# Side-chain replacements in a minibinder against a Ferrimonas acetylase-like protein

A cysteine on a loop stood out among the strand and helix residues that formed the rest of this binding site. It belonged to the target, a ribosomal protein N-acetylase-like protein from Ferrimonas, against which a 66-residue minibinder was varied one replacement at a time. All structures and outcomes described here were computed, by predicting each complex and assessing its interface, and none was measured.

Target sequence: MTPLIRGPRLSLYRFAPRDAAGFMAMNADPRVVQHTGDRPFADEADALRFIQHYDHYQRHGFGRWSLYTHEGEYAGFCGLRRAAGEVDLGYRLPWRLWGRGLATEAAQLALQLGFERFDLGSIVGRARCANPGSIRVLEKVGMGLEGAFTEEGHDWLQYRIRSHEWTGLPFLR

Starting binder sequence: SEEELQDAKRQYGIFERTYNASVQALKDSGEIDEDLVSHIEKVGRQLDKLSVLIKKLEREKPLGLN

In the starting model, binder helix 1 lay against the target's strands. Its Gln11 hydrogen-bonded to the backbone of target Ala148, Ile14 and Phe15 supplied nonpolar packing, and Arg17 formed a salt bridge with target Asp155. From a binder loop, Asp33 paired with target Arg136. On binder helix 2, His39 met target Ile135 and Glu139, while Gln46 met target Leu145.

Each candidate was compared with the working design, meaning the best sequence up to that point.

## I14V

Shortening Ile14 on binder helix 1 to valine gave a candidate that outperformed the starting design in silico. Both side chains rested against target Ala148, Phe149 and Asp155, so the contacts alone did not explain the gain. Valine keeps the β-branch of isoleucine with one carbon fewer, and it may have fitted the same surface more comfortably. I14V entered the working design.

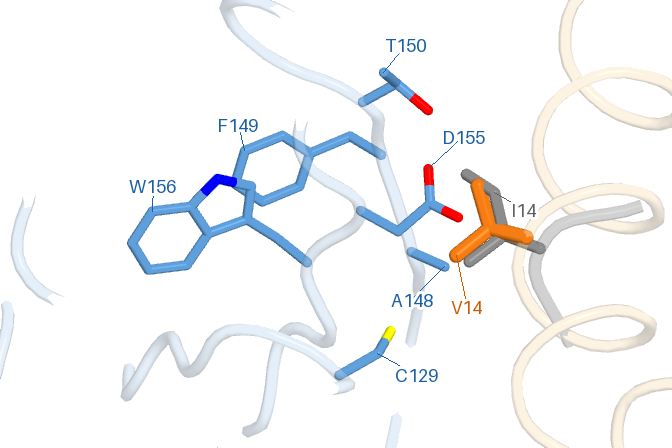
The I14V replacement, with the old side chain in gray, the new one in orange, and target Cys129, Ala148, Phe149, Thr150, Asp155 and Trp156 in blue. Here and below, any dashes link polar atoms that lie close in one sampled model; the description keeps to bonds found in a majority of the models.

## Q46H

With histidine in place of Gln46 on binder helix 2, predicted binding was weaker. Glutamine had lain against target Leu145 and hydrogen-bonded to its backbone. Histidine preserved both interactions and also reached target Glu146, so no lost contact accounted for the result. Its rigid ring may have been harder to accommodate, and Gln46 stayed.

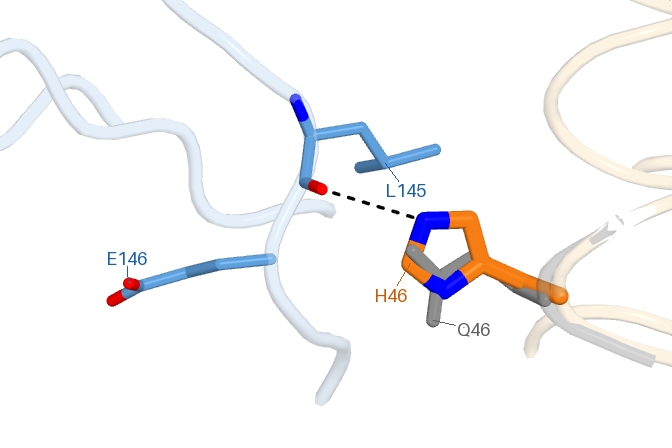
Q46H beside target Leu145 and Glu146.

## Q11V

The candidate carrying valine instead of Gln11 on binder helix 1 ranked lower than the working design. The glutamine amide had formed a hydrogen bond with the backbone of target Ala148, whereas valine only grazed that residue. A short hydrocarbon side chain cannot supply such a bond, which probably explained the decline. The replacement was dropped.

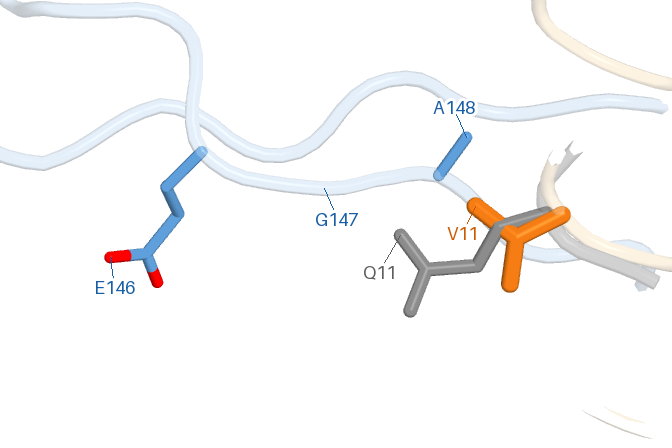
Q11V near target Glu146, Gly147 and Ala148.

## F15M

Replacing Phe15 on binder helix 1 with methionine made predicted binding far weaker. The phenyl ring had covered target Leu145, Gly147, Ala148 and Leu157, but the methionine candidate could not be placed reliably on the target. Because glycine has no side chain, it leaves room on a strand for a flat ring, and a narrow, flexible chain plausibly filled that space poorly. Phe15 was retained.

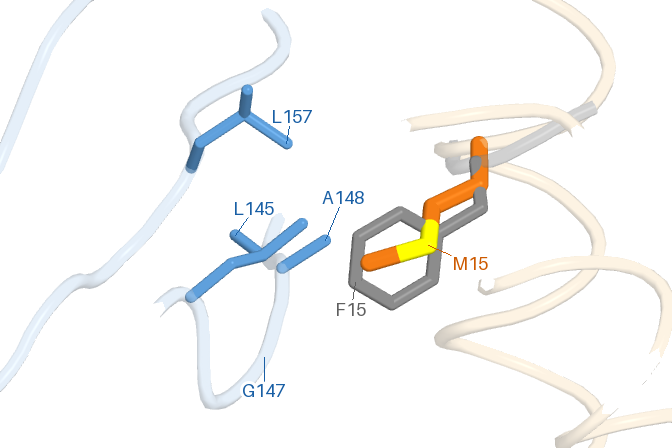
F15M with target Leu145, Gly147, Ala148 and Leu157.

## Q11H

Histidine at binder position 11 ranked far worse than glutamine. Where the working design had a hydrogen bond to the backbone of target Ala148, this candidate yielded no trustworthy bound arrangement. Histidine can form hydrogen bonds, but its ring may have lacked the reach or orientation needed here. The working design kept Gln11.

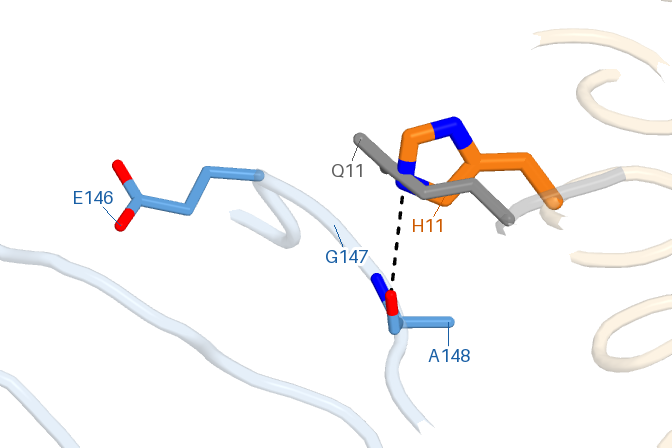
Q11H alongside target Glu146, Gly147 and Ala148.

## T18M

When Thr18 on binder helix 1 became methionine, the candidate underperformed in silico by a wide margin. Threonine had rested on Cys129 in the target's loop. With methionine, the placement of the binder was too uncertain for new contacts to be read. The long nonpolar chain may have suited this spot poorly, and it was not carried forward.

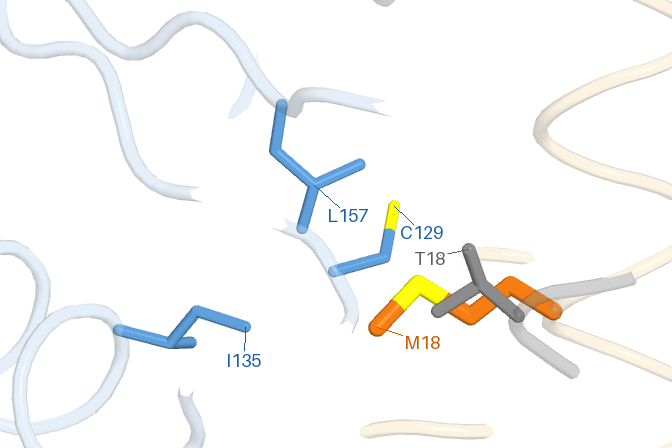
T18M with target Cys129, Ile135 and Leu157.

## Q46R

A candidate with arginine in place of binder Gln46 was predicted to bind far worse. Glutamine had contributed packing and a backbone hydrogen bond at target Leu145, while arginine gave no dependable model of the complex. One possible cause was the cost of holding a large charged group beside a hydrophobic leucine. The working design was unchanged.

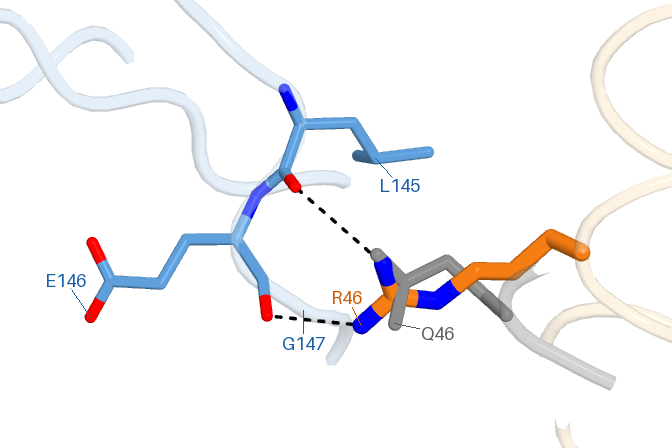
Q46R near target Leu145, Glu146 and Gly147.

## F15Y

Changing binder Phe15 to tyrosine weakened predicted binding. The ring still covered target Leu145, Gly147, Ala148 and Leu157, and tyrosine added a hydrogen bond to the backbone of Gly147. A hydroxyl must shed water to enter an interface, and the new bond may not have repaid that cost. Together with the methionine result, this suggested a preference for a wholly nonpolar aromatic ring. Phenylalanine remained.

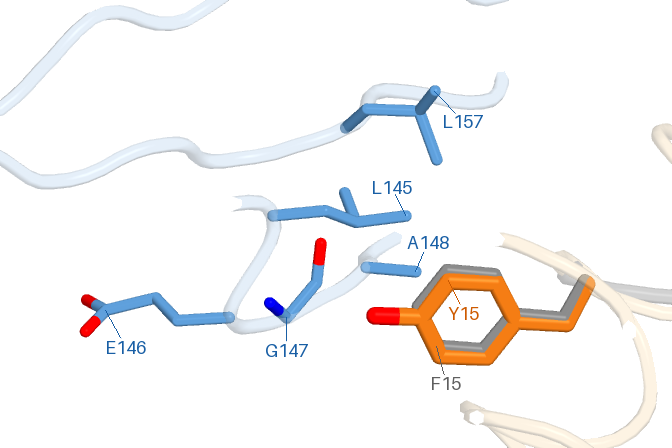
F15Y among target Leu145, Glu146, Gly147, Ala148 and Leu157.

## P62D

Aspartate in place of Pro62, in a loop near the binder's C-terminus, ranked lower. Neither residue made a consistent contact with the target, so the interface offered no direct explanation. Proline restricts backbone motion, and its removal might have acted through the binder's own conformation. The replacement was set aside.

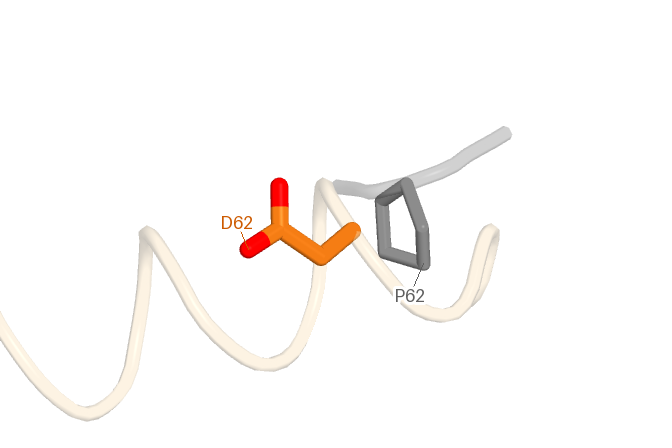
P62D, with no target residue close enough to be drawn.

## V43L

Enlarging Val43 on binder helix 2 to leucine produced a candidate that underperformed in silico. Valine had only brushed target Leu145, and leucine did no more despite its extra carbon. The added bulk thus bought no further packing, although the contacts did not show why it was unfavorable. Val43 was kept.

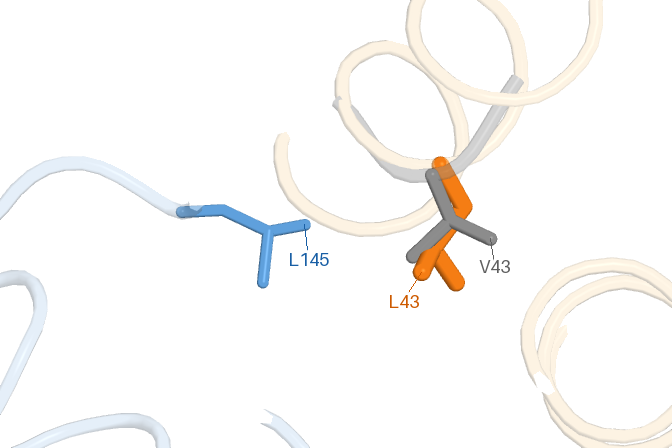
V43L next to target Leu145.

## Q11K

Predicted binding was far weaker when lysine replaced binder Gln11. The candidate had no reliably modelled position on the target, so nothing could be identified in place of the hydrogen bond to the backbone of target Ala148. Valine, histidine and lysine had all fallen below glutamine, suggesting that this backbone site favored a neutral amide of the appropriate length. Gln11 stayed.

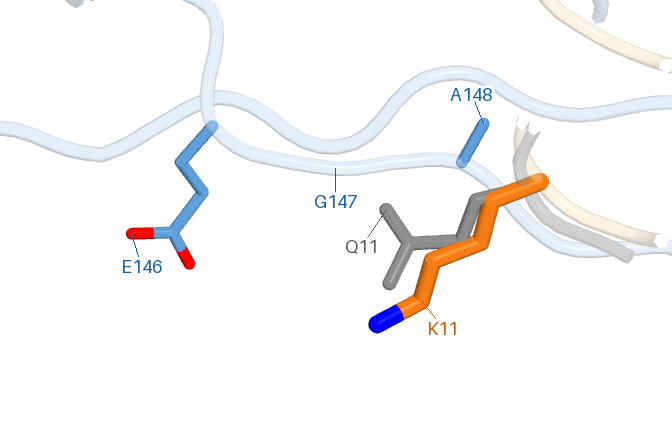
Q11K with target Glu146, Gly147 and Ala148.

## H39K

The candidate with lysine instead of His39 on binder helix 2 was predicted to bind worse. Histidine had leaned on target Ile135 and hydrogen-bonded to target Glu139. Lysine gave up both interactions and bonded to the backbone of target Cys129, while binder Lys42 came to rest against Glu139. These new contacts apparently did not make up for the old ones, and a nearby opposite charge did not draw Lys39 into a salt bridge. His39 was retained.

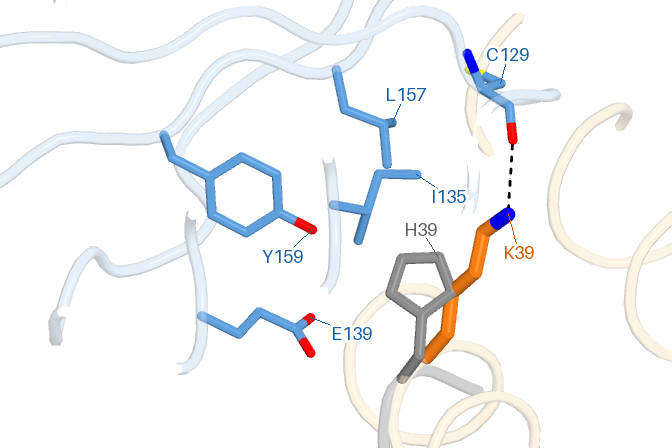
H39K with target Cys129, Ile135, Glu139, Leu157 and Tyr159.

## R17F

Exchanging Arg17 on binder helix 1 for phenylalanine gave a candidate that ranked far lower. Arginine had formed a salt bridge with target Asp155, whereas the new sequence could not be positioned with confidence. A phenyl ring cannot balance the charge of a carboxylate, so loss of the ion pair was a likely cause. Arg17 remained in the working design.

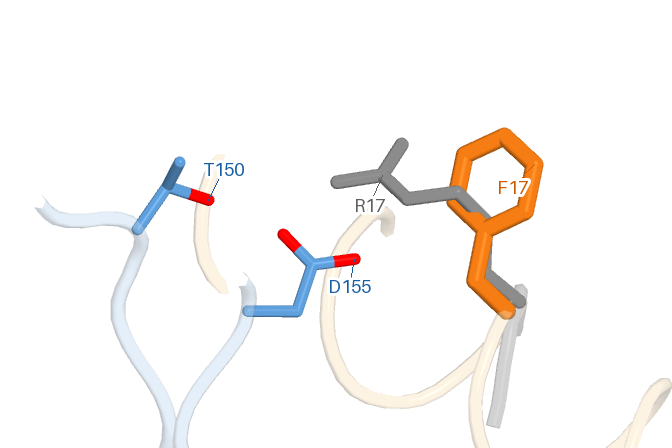
R17F, with the candidate laid onto the earlier design's pose, beside target Thr150 and Asp155.

## Q46M

With methionine replacing binder Gln46, predicted binding was stronger. The hydrogen bond to the backbone of target Leu145 disappeared, but packing against that residue persisted. A flexible, nonpolar chain probably matched the leucine better than a polar amide did, an interpretation also consistent with the poorer rankings of histidine and arginine. Q46M joined I14V in the working design.

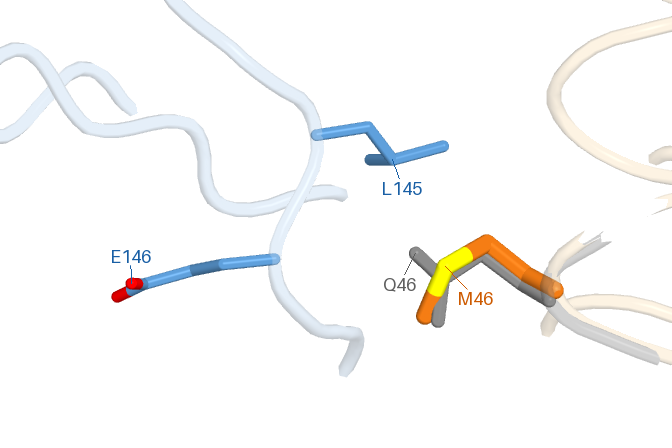
Q46M beside target Leu145 and Glu146.

## T18H

Histidine in place of binder Thr18 outperformed the working design in silico by a wide margin. Threonine had lain against target Cys129 alone, while histidine kept that contact and extended to target Leu157. The compact ring appeared to span the gap between the target's loop and strand. Since methionine had ranked far worse here, shape or polarity probably mattered more than added size. T18H was carried forward with I14V and Q46M.

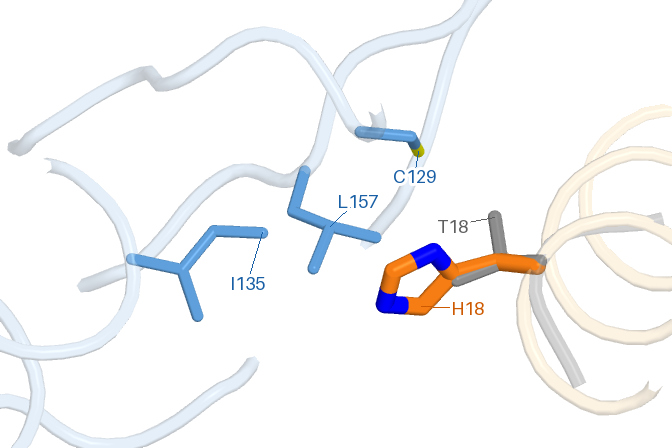
T18H near target Cys129, Ile135 and Leu157.

## H18R

Replacing the binder's new His18 with arginine gave a candidate that ranked worse. Arginine stayed against target Cys129 and gained a hydrogen bond to its backbone, but lost the contact with target Leu157. This supported the inference that touching both residues was the useful feature of histidine. The working design kept His18.

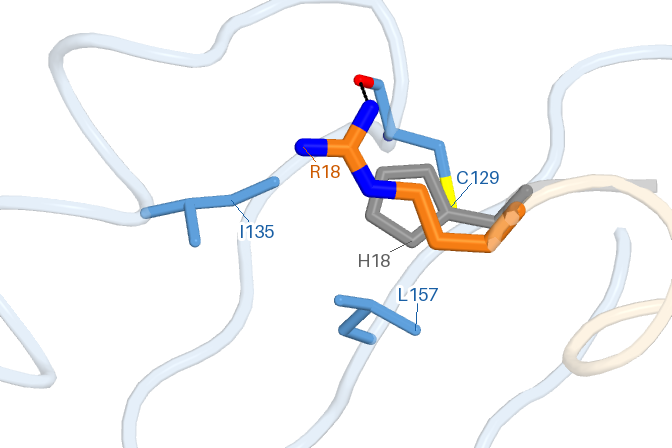
H18R alongside target Cys129, Ile135 and Leu157.

## H39F

When phenylalanine replaced binder His39, the candidate was predicted to bind far worse. Histidine had touched target Ile135 and Glu139 and hydrogen-bonded to the latter. Phenylalanine kept Ile135, lost Glu139 and settled against target Leu157, while binder His18 lost its own contact with that leucine.

Both lysine and phenylalanine had therefore forfeited the hydrogen bond to Glu139, a plausible shared cause of their decline. Phenylalanine may also have competed with His18 for the same surface. The replacement was not adopted.

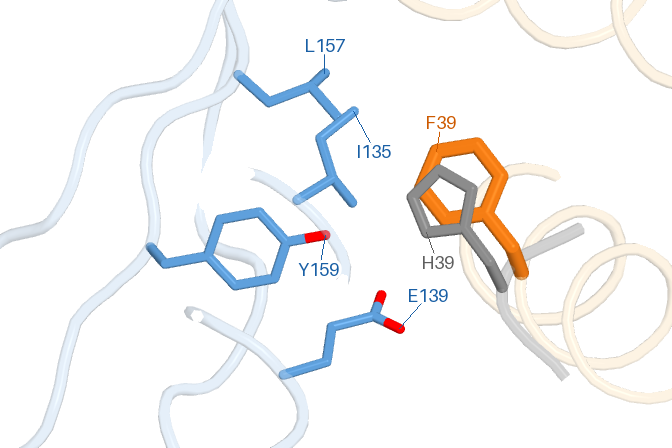
H39F with target Ile135, Glu139, Leu157 and Tyr159.

## I14V, T18H and Q46M together

The best design overall carried I14V, T18H and Q46M. It ranked far higher than the starting design, and its interface was predicted with confidence.

Final binder sequence: SEEELQDAKRQYGVFERHYNASVQALKDSGEIDEDLVSHIEKVGRMLDKLSVLIKKLEREKPLGLN

In this model, binder Met46 lay against target Glu146 as well as Leu145. Binder Asp35 formed the salt bridge with target Arg136 that Asp33 had made at the start, and binder Lys42 paired with target Glu139. Neither Asp35 nor Lys42 had been varied, so their contributions were untested.

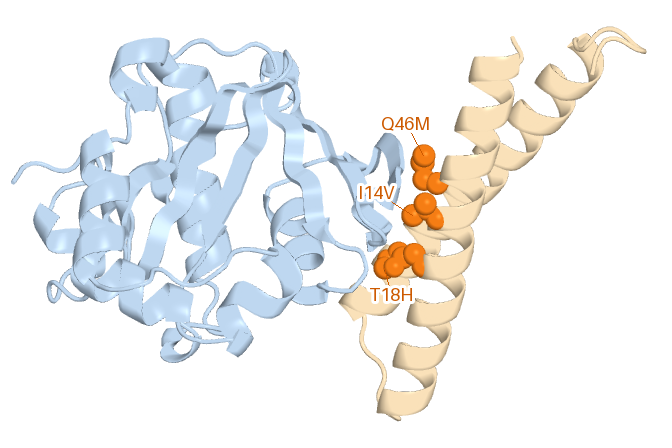
The whole final complex, with the target in pale blue, the binder in pale orange, and the side chains changed by I14V, T18H and Q46M as orange spheres.

## What the predictions favored

On binder helix 1, the predictions favored close packing flanked by specific polar contacts. The packing called for a small branched valine at position 14 against target Ala148, Phe149 and Asp155, a phenyl ring at 15 over target Gly147 and its hydrophobic neighbors, and a histidine at 18 touching target Cys129 and Leu157. The polar contacts came from a glutamine at 11 for the backbone of target Ala148 and an arginine at 17 for target Asp155. On binder helix 2, the preferred residues were a histidine at 39, able to rest on target Ile135 while bonding to Glu139, and a flexible, nonpolar methionine at 46 against target Leu145.

The changes most strongly disfavored in the binder were histidine or lysine at 11, methionine at 15 or 18, phenylalanine at 17 or 39, and arginine at 46. Leucine at 43 and aspartate at 62 were also unfavorable despite little or no steady contact with the target. New backbone hydrogen bonds from Tyr15, Arg18 and Lys39 all came with weaker predicted binding, so the predictions favored preserving well-fitted packing and the polar partners of positions 11, 17 and 39 over adding a hydrogen bond for its own sake.